How does a small helical protein grip a surface where greasy side chains lie among exposed backbone groups and charges? It has to cover the nonpolar parts, yet give any polar group it takes out of water a new partner. That is the problem at this site, built mostly from loops, on diadenosine tetraphosphate hydrolase from Pseudomonadota.

The target sequence: MTCIFCQIVEGKAPCHKVWEDEHHLAFLSIFPNTDGFTVVIPKKHYPSYAFDMPPQALADLMMATQKVAKKLDKAFPDVSRTGMFFEGFGVDHVHSKLSPMHGTGDLTHWKPIESRQTKFFEQYEGYLSSHDHERADDAKLAALAARIREA

The starting minibinder, 72 residues long: SKQEAETRKKKGQMATLLEDIKELVAKARQGKLKPQEAFQLKMLSAMFVSLAQQVYGLSEKAAKQYLKDLTQ

Backbone model:
């Protein structure tokens, strides 16, 4: 089974790129559940469980992730912070997931934001990435990716 | 031209995606498609449909039908 993220790195599959360096690539989700939902990947293939990565490779991925998260914060006036998590049950190529937290734009007035989810989970049920939303429009994704690249 | 080069690249991407899609569809028809493979099929199909719309000017519905016809 061919890794789709490796194909994206090789230019054999499309993506809406937002950032790239020598060893990493960042691009928008095509099934985002919020505007600007982004994945950051190493170009080298590692299996999806991030905490099995060699320590330096994990550290490098985290530094790349920070750079992308800051671009997301700049790209969205209503976002003062971006959330990050690893999950890895969709594609078996390690990726950090970045969710711009829309509506957090004024951090100088910190306030709590509570989840509406109160369920105690005895087993993992995909709650870190609990849902895809509909397939996003590619023209809108391309415009958004350009805005993020330029931030 | 740049337009012609972009179209050739997109058609190459479509060909690569289609090879993988055909394998996954064949597995699905045999009842052997694993959950991770089902997610991959969804993602690859969405990418192919989008490329078909860009390259051939198809509606989303027509591009989905085009993929279905190619994977018969």
């Amino acid at each position: 089974m061919t890794c789709i993220f490796c194909q994206i790195v090789e230019g054999k599959a499309p993506c809406h790129k937002v950032w790239e360096d020598e060893h990493h690539l960042a691009f928008l989700s095509i099934f985002p559940n919020t505007d600007g939902f982004t994945v950051v990947i190493p170009k080298k293939h590692y299996p999806s469980y991030a905490f099995d990565m060699p320590p330096q490779a994990l550290a490098d991925l985290m530094m790349a992730t920070q750079k992308v998260a800051k671009k997301l914060d700049k790209a969205f006036p209503d976002v003062s912070r971006t959330g990050m998590f690893f999950e890895g049950f969709g594609v078996d190529h390690v990726h950090s997931k970045l969710s711009p937290m829309h509506g957090t734009g004024d951090l100088t007035h910190w306030k709590p934001i509570e989840s509406r989810q109160t369920k105690f989970f005895e087993q993992y049920e995909g709650y870190l990435s609990s849902h895809d939303h509909e397939r996003a429009d590619d023209a809108k994704l391309a415009a958004l990716a350009a805005r993020i690249r330029e931030a | 031209s740049k337009q012609e080069a972009e179209t050739r690249k997109k058609k190459g991407q479509m060909a690569t995606l289609l090879e993988d899609i055909k394998e996954l569809v064949a597995k699905a028809r045999q009842g052997k498609l694993k959950p991770q493979e089902a997610f991959q099929l969804k993602m690859l199909s969405a990418m192919f449909v989008s490329l078909a719309q860009q390259v051939y000017g198809l509606s989303e519905k027509a591009a989905k039908q085009y993929l279905k016809d190619l994977t018969q």

Every structure and every effect on binding here is computed by a model, not measured.

The binder's first helix lies along target residues Gly11 to Pro14 and reaches Gln7 and Met1. Its second helix covers target Ile4, Ile30, Phe31 and Val91, and makes polar contacts with target Asp132 and Asp138. Each mutant is built on and compared with the current lead, initially this starting design.

## Mutant 1: position 24

Binder Leu24, in the first helix, rests against target Met1. What comes of swapping Leu24 to Tyr?

Prediction: essentially no change, and the swap is not kept. Tyrosine also rests on Met1, so its ring seems to offer nothing beyond leucine.

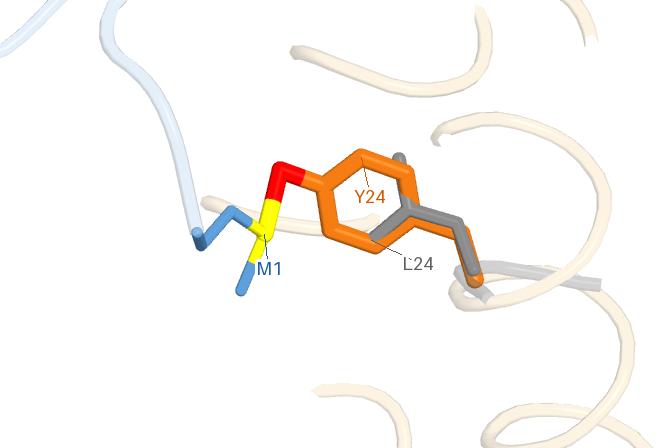
Leu24 to Tyr beside target Met1, with the old side chain gray, the new one orange and the target blue. Only one of the repeated predictions is pictured each time, with dashes for its possible hydrogen bonds; a bond that most other predictions lack is treated as absent in the text.

## Mutant 2: positions 13, 17 and 24

Binder Gln13 hydrogen-bonds to the backbone of target Gly11 and lies against Lys12, Ala13 and Pro14. Binder Leu17 grazes target Ile4, Ala13 and Pro14, while Leu24 meets target Met1. What if we combine Gln13 to Leu, Leu17 to Phe and Leu24 to Arg?

Prediction: a large loss. The binder can no longer be placed reliably. Leucine cannot make glutamine's hydrogen bond, which may contribute, but the three effects cannot be separated.

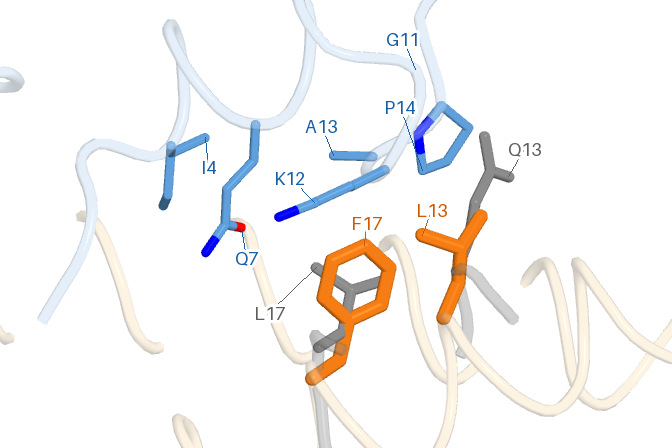
Gln13 to Leu and Leu17 to Phe, with target Ile4, Gln7 and Gly11 to Pro14.

## Mutant 3: position 35

Binder Pro35, early in the second helix, has no lasting contact with the target. Does Pro35 to His matter?

Prediction: modelled binding stays about level, and the current lead stands. Histidine finds no steady partner either, which probably explains the indifference.

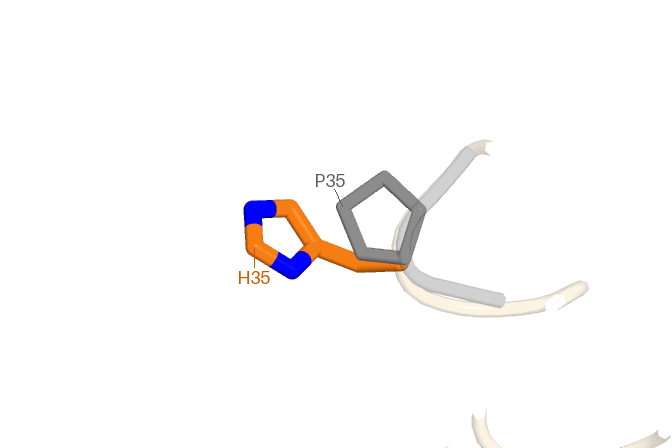
Pro35 to His, with no target residue near enough to draw.

## Mutant 4: positions 17, 37 and 42

Binder Leu17 brushes target Ile4, Ala13 and Pro14. In the second helix, Glu37 touches target Met1, and Lys42 lies on target Phe31 while forming a salt bridge with Asp132. What follows from Leu17 to Glu, Glu37 to Arg and Lys42 to Ser?

Prediction: the trio is expected to destabilize the complex severely. No dependable arrangement emerges. A charge beside nonpolar residues, a reversed charge and a deleted salt bridge are all plausible causes.

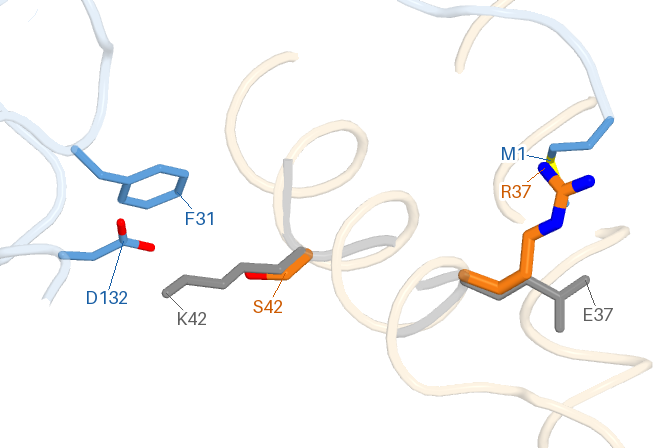
Glu37 to Arg and Lys42 to Ser, laid onto the current lead's pose, with target Met1, Phe31 and Asp132.

## Mutant 5: position 17

Binder Leu17 only skims target Ile4, Ala13 and Pro14. What does shortening Leu17 to Val do?

Prediction: no appreciable shift, so leucine stays. Valine skims target Lys12, Ala13 and Pro14, and binder Thr16 now meets target Lys12. A smaller nonpolar group apparently serves equally well.

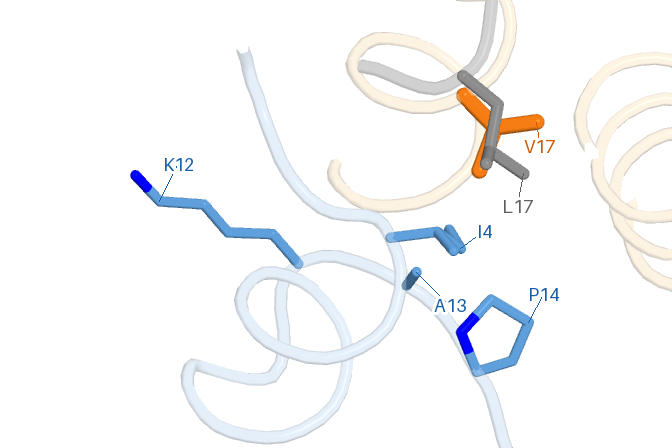
Leu17 to Val near target Ile4, Lys12, Ala13 and Pro14.

## Mutant 6: position 51

Binder Leu51, in the second helix, sits against target Pro14. How does the swap of Leu51 to Ile, its isomer, fare?

Prediction: it is expected to diminish binding. Isoleucine still meets Pro14, but binder Glu37 loses target Met1. Branching next to the backbone may suit the helix or the local fit less well.

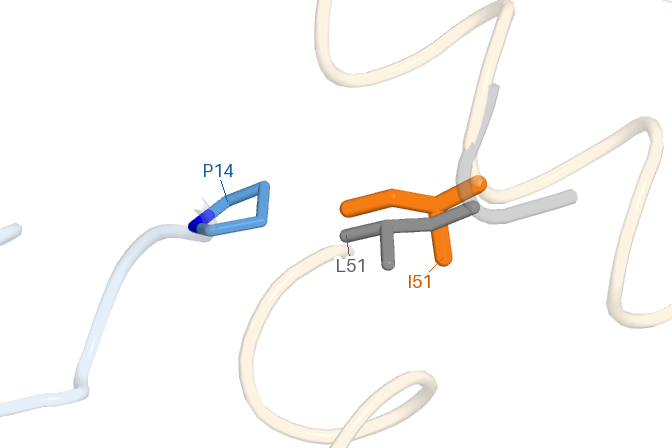
Leu51 to Ile beside target Pro14.

## Mutant 7: position 17

Consider again binder Leu17 and its light touch on target Ile4, Ala13 and Pro14. What happens with Leu17 to Glu alone?

Prediction: a large loss, with no trustworthy placement of the binder. The likely cost is taking a carboxylate out of water among nonpolar neighbors. This swap could by itself account for mutant 4, though that does not clear the other two.

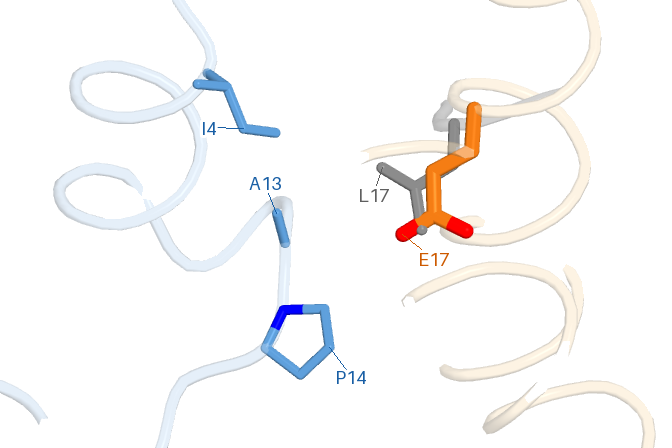
Leu17 to Glu near target Ile4, Ala13 and Pro14.

## Mutant 8: position 44

Binder Leu44, in the second helix, presses on target Ile4. What should we expect from Leu44 to Met?

Prediction: a gain, and this mutant becomes the current lead. Methionine keeps the contact, while binder Gln40 now lies against target Ile4 and hydrogen-bonds to its backbone. The flexible, unbranched side chain may let its neighbor settle more closely.

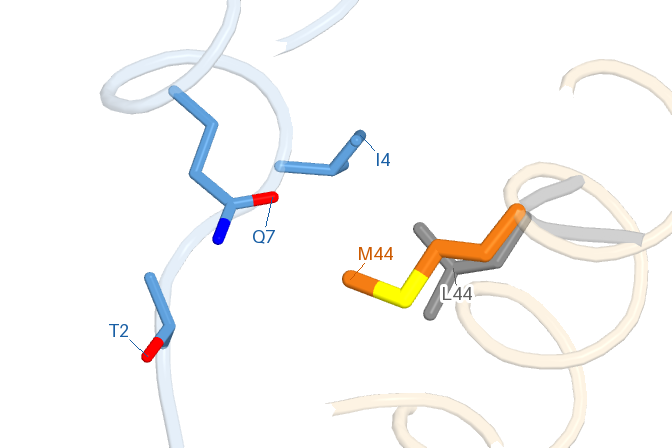
Leu44 to Met with target Thr2, Ile4 and Gln7.

## Mutant 9: positions 16, 37 and 46

In the current lead, Thr16 contacts target Lys12, Glu37 contacts target Met1, and Ala46, in the second helix, just reaches target Ile30, Phe31 and Arg135. What do Thr16 to Arg, Glu37 to Asp and Ala46 to Gln do together?

Prediction: they sharply diminish modelled binding. Arg16 stays against target Lys12, the shorter Asp37 hardly reaches Met1, and Gln46 lies on Phe31 and Arg135. Binder Asp20 also picks up target Met1. Repulsion between arginine and lysine or crowding at position 46 could contribute.

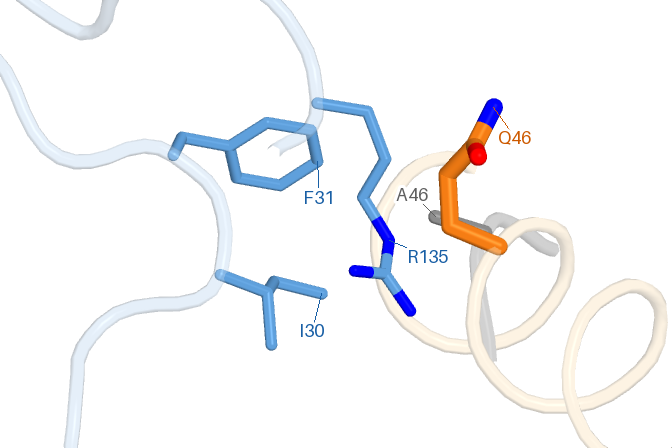
Ala46 to Gln, one of the three swaps, with target Ile30, Phe31 and Arg135.

## Mutant 10: positions 39, 40 and 51

Along the binder's second helix, Phe39 covers target Gly90 and Val91, Gln40 touches and hydrogen-bonds to target Ile4, and Leu51 meets target Pro14. How about Phe39 to Tyr, Gln40 to Val and Leu51 to Phe?

Prediction: a large loss. Tyr39 keeps its partners and adds a hydrogen bond to target Asp132, and Phe51 stays on Pro14. Val40 touches Ile4 without the backbone bond, and binder Glu37 loses target Met1. The missing bond is one suspect, but no swap is isolated.

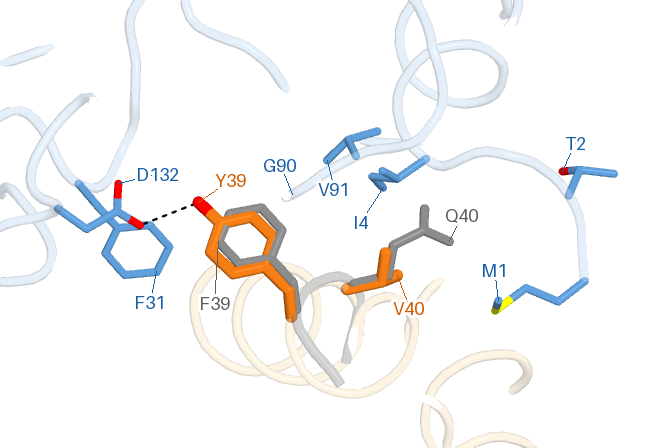
Phe39 to Tyr and Gln40 to Val, with target residues including Ile4, Gly90, Val91 and Asp132.

## Mutant 11: position 46

Binder Ala46 makes only glancing contact with target Ile30, Phe31 and Arg135. What does Ala46 to Gln do on its own?

Prediction: it destabilizes the modelled complex, though less than mutant 9 does. Glutamine makes fuller contact with Phe31 and Arg135, so contacts alone do not explain the loss. The space may be too tight for a long polar side chain.

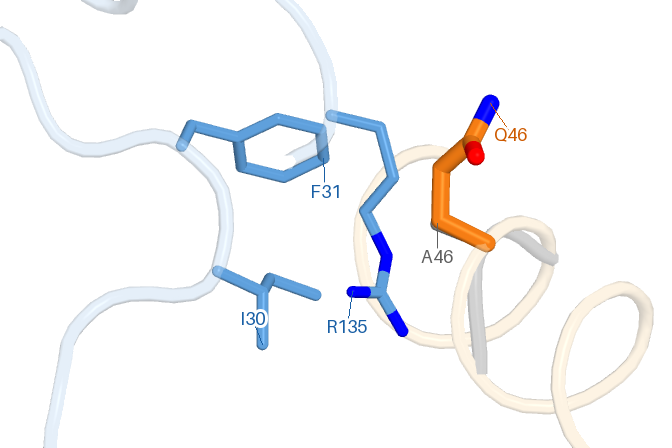
Ala46 to Gln near target Ile30, Phe31 and Arg135.

## Mutant 12: position 13

Binder Gln13 bonds to the backbone of target Gly11 and nestles against Lys12, Ala13 and Pro14. Where does Gln13 to Arg take us?

Prediction: to a large loss in computed binding. Arginine merely brushes that loop, the hydrogen bond disappears, and binder Glu37 leaves target Met1. Glutamine's length and neutral amide probably suit the loop better than a long cation beside Lys12.

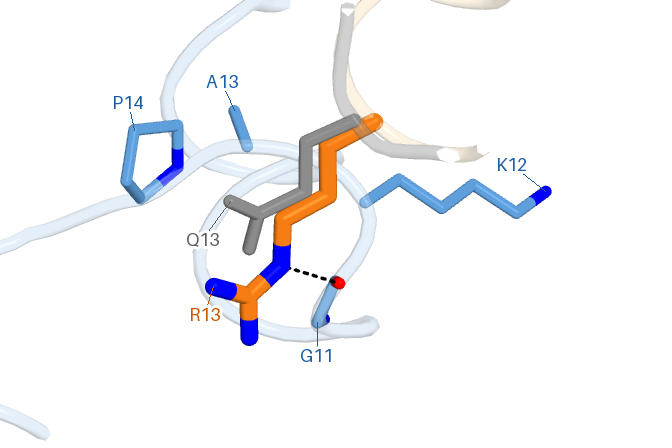
Gln13 to Arg with target Gly11, Lys12, Ala13 and Pro14.

## Mutant 13: position 40

Binder Gln40 rests on target Ile4 and hydrogen-bonds to its backbone. What is the effect of Gln40 to Tyr?

Prediction: a loss. Tyrosine lies against target Met1 and Val91 instead, and this new packing apparently fails to repay the hold on Ile4.

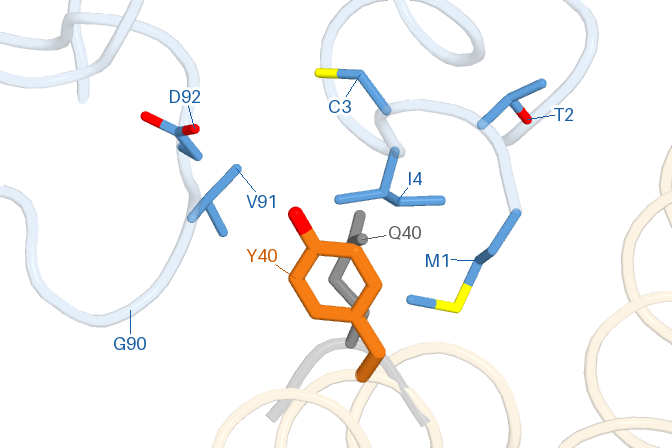
Gln40 to Tyr among target Met1 to Ile4 and Gly90 to Asp92.

## Mutant 14: position 46

The methyl group of binder Ala46 grazes target Ile30, Phe31 and Arg135. What if it is removed, by Ala46 to Gly?

Prediction: the swap is expected to diminish binding. The glycine backbone hydrogen-bonds to Arg135, while binder Glu37 loses target Met1. Glycine tends to loosen helices, which may outweigh the new bond.

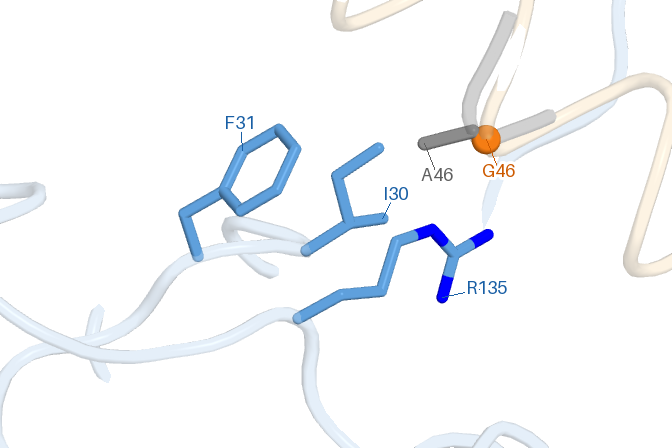
Ala46 to Gly near target Ile30, Phe31 and Arg135.

## Mutant 15: position 40

Binder Gln40 engages target Ile4 through both packing and a backbone hydrogen bond. How does trimming Gln40 to Ala turn out?

Prediction: the modelled complex is destabilized. Alanine scarcely reaches target Met1, although binder Ala46 now leans on target Arg135. Valine, tyrosine and alanine all forfeit the bond to Ile4, suggesting that the amide is what matters.

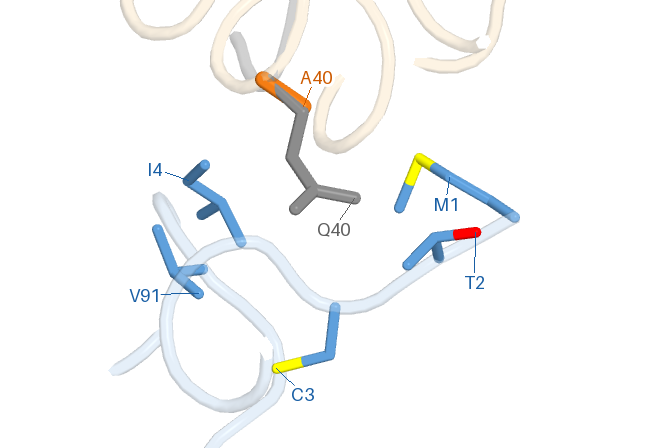
Gln40 to Ala with target Met1 to Ile4 and Val91.

## Mutant 16: positions 24, 35 and 46

Binder Leu24 touches target Met1, Pro35 has no steady partner, and Ala46 skims target Ile30, Phe31 and Arg135. What results from Leu24 to Ile, Pro35 to His and Ala46 to Ser?

Prediction: the set is expected to boost binding, and all three swaps join Met44 in the current lead. Neither Ile24 nor His35 holds a lasting contact, but Ser46 hydrogen-bonds to target Arg135. A small hydroxyl could supply a partner without glutamine's bulk or glycine's floppiness, though serine is not tested alone and cannot take sole credit.

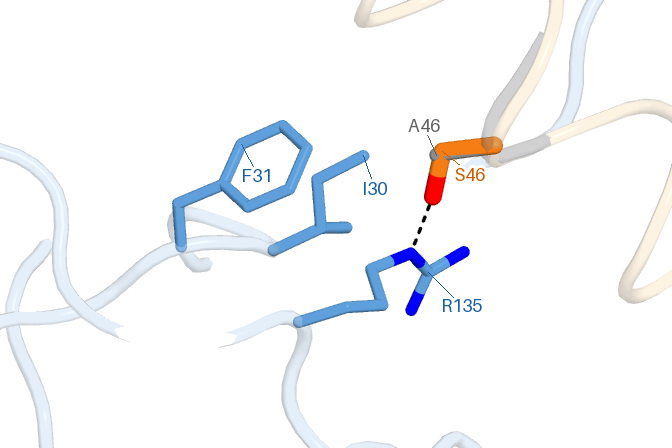
Ala46 to Ser near target Ile30, Phe31 and Arg135.

## Mutant 17: position 31

Binder Gly31 lies in the loop between the two helices, with no persistent target contact. What does Gly31 to Arg bring?

Prediction: a gain, and the swap is carried into the current lead. Arginine has no steady target contact either, but binder His35 now hydrogen-bonds to the backbone of target Phe89. The effect may be indirect, with a less flexible loop repositioning the start of the second helix.

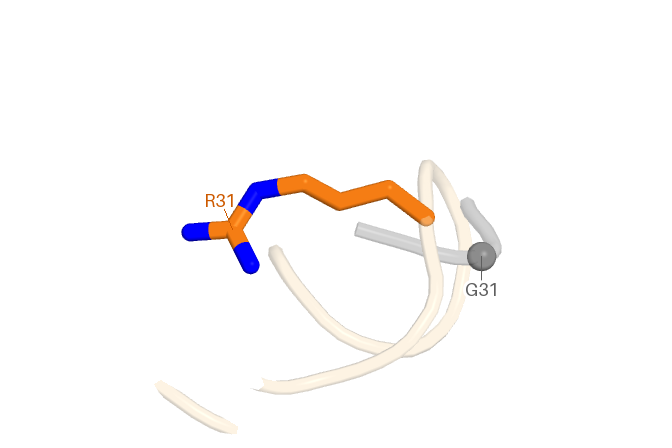
Gly31 to Arg, with no target residue near enough to draw.

## What this target wants

The best design overall is mutant 17, carrying Leu24 to Ile, Gly31 to Arg, Pro35 to His, Leu44 to Met and Ala46 to Ser. It shows a large predicted gain over the start, and its interface is modelled with confidence.

Its sequence: SKQEAETRKKKGQMATLLEDIKEIVAKARQRKLKHQEAFQLKMMSSMFVSLAQQVYGLSEKAAKQYLKDLTQ

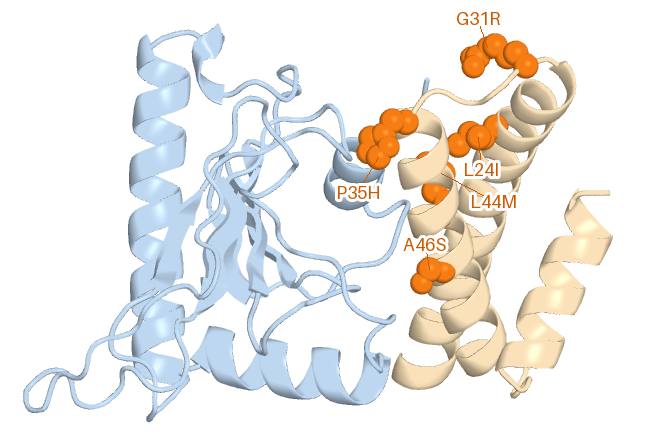
The whole final complex, target pale blue and binder pale orange, with side chains that differ from the start as orange spheres.

The predictions favor a nonpolar center on the binder's second helix. Met43, Met44 and Met47 gather on target Ile4, with Met47 also reaching Pro14 and Ile30. Binder Phe39 covers target Gly90 and Val91, Lys42 lies on target Phe31, and Leu51 meets target Pro14. Shape counts here: methionine is preferred to leucine at 44, and leucine to isoleucine at 51.

Around that center, they favor neutral polar side chains that reach exposed backbone: Gln13 to target Gly11, Gln40 to target Thr2 and Ile4, and, with Arg31 in the binder's loop, His35 to target Phe89. Small hydroxyls face the charges, Ser46 bonding to target Arg135 and Ser50 to target Asp138. Positions 43, 47 and 50 are never varied, so their roles rest on modelled contacts alone.

The predictions disfavor an acid at binder position 17, where leucine or valine serves, as well as arginine at 13, removal of the amide at 40, and glutamine or glycine at 46. Extra contact alone does not earn a predicted gain on this surface; a side chain's size and polarity have to suit the spot.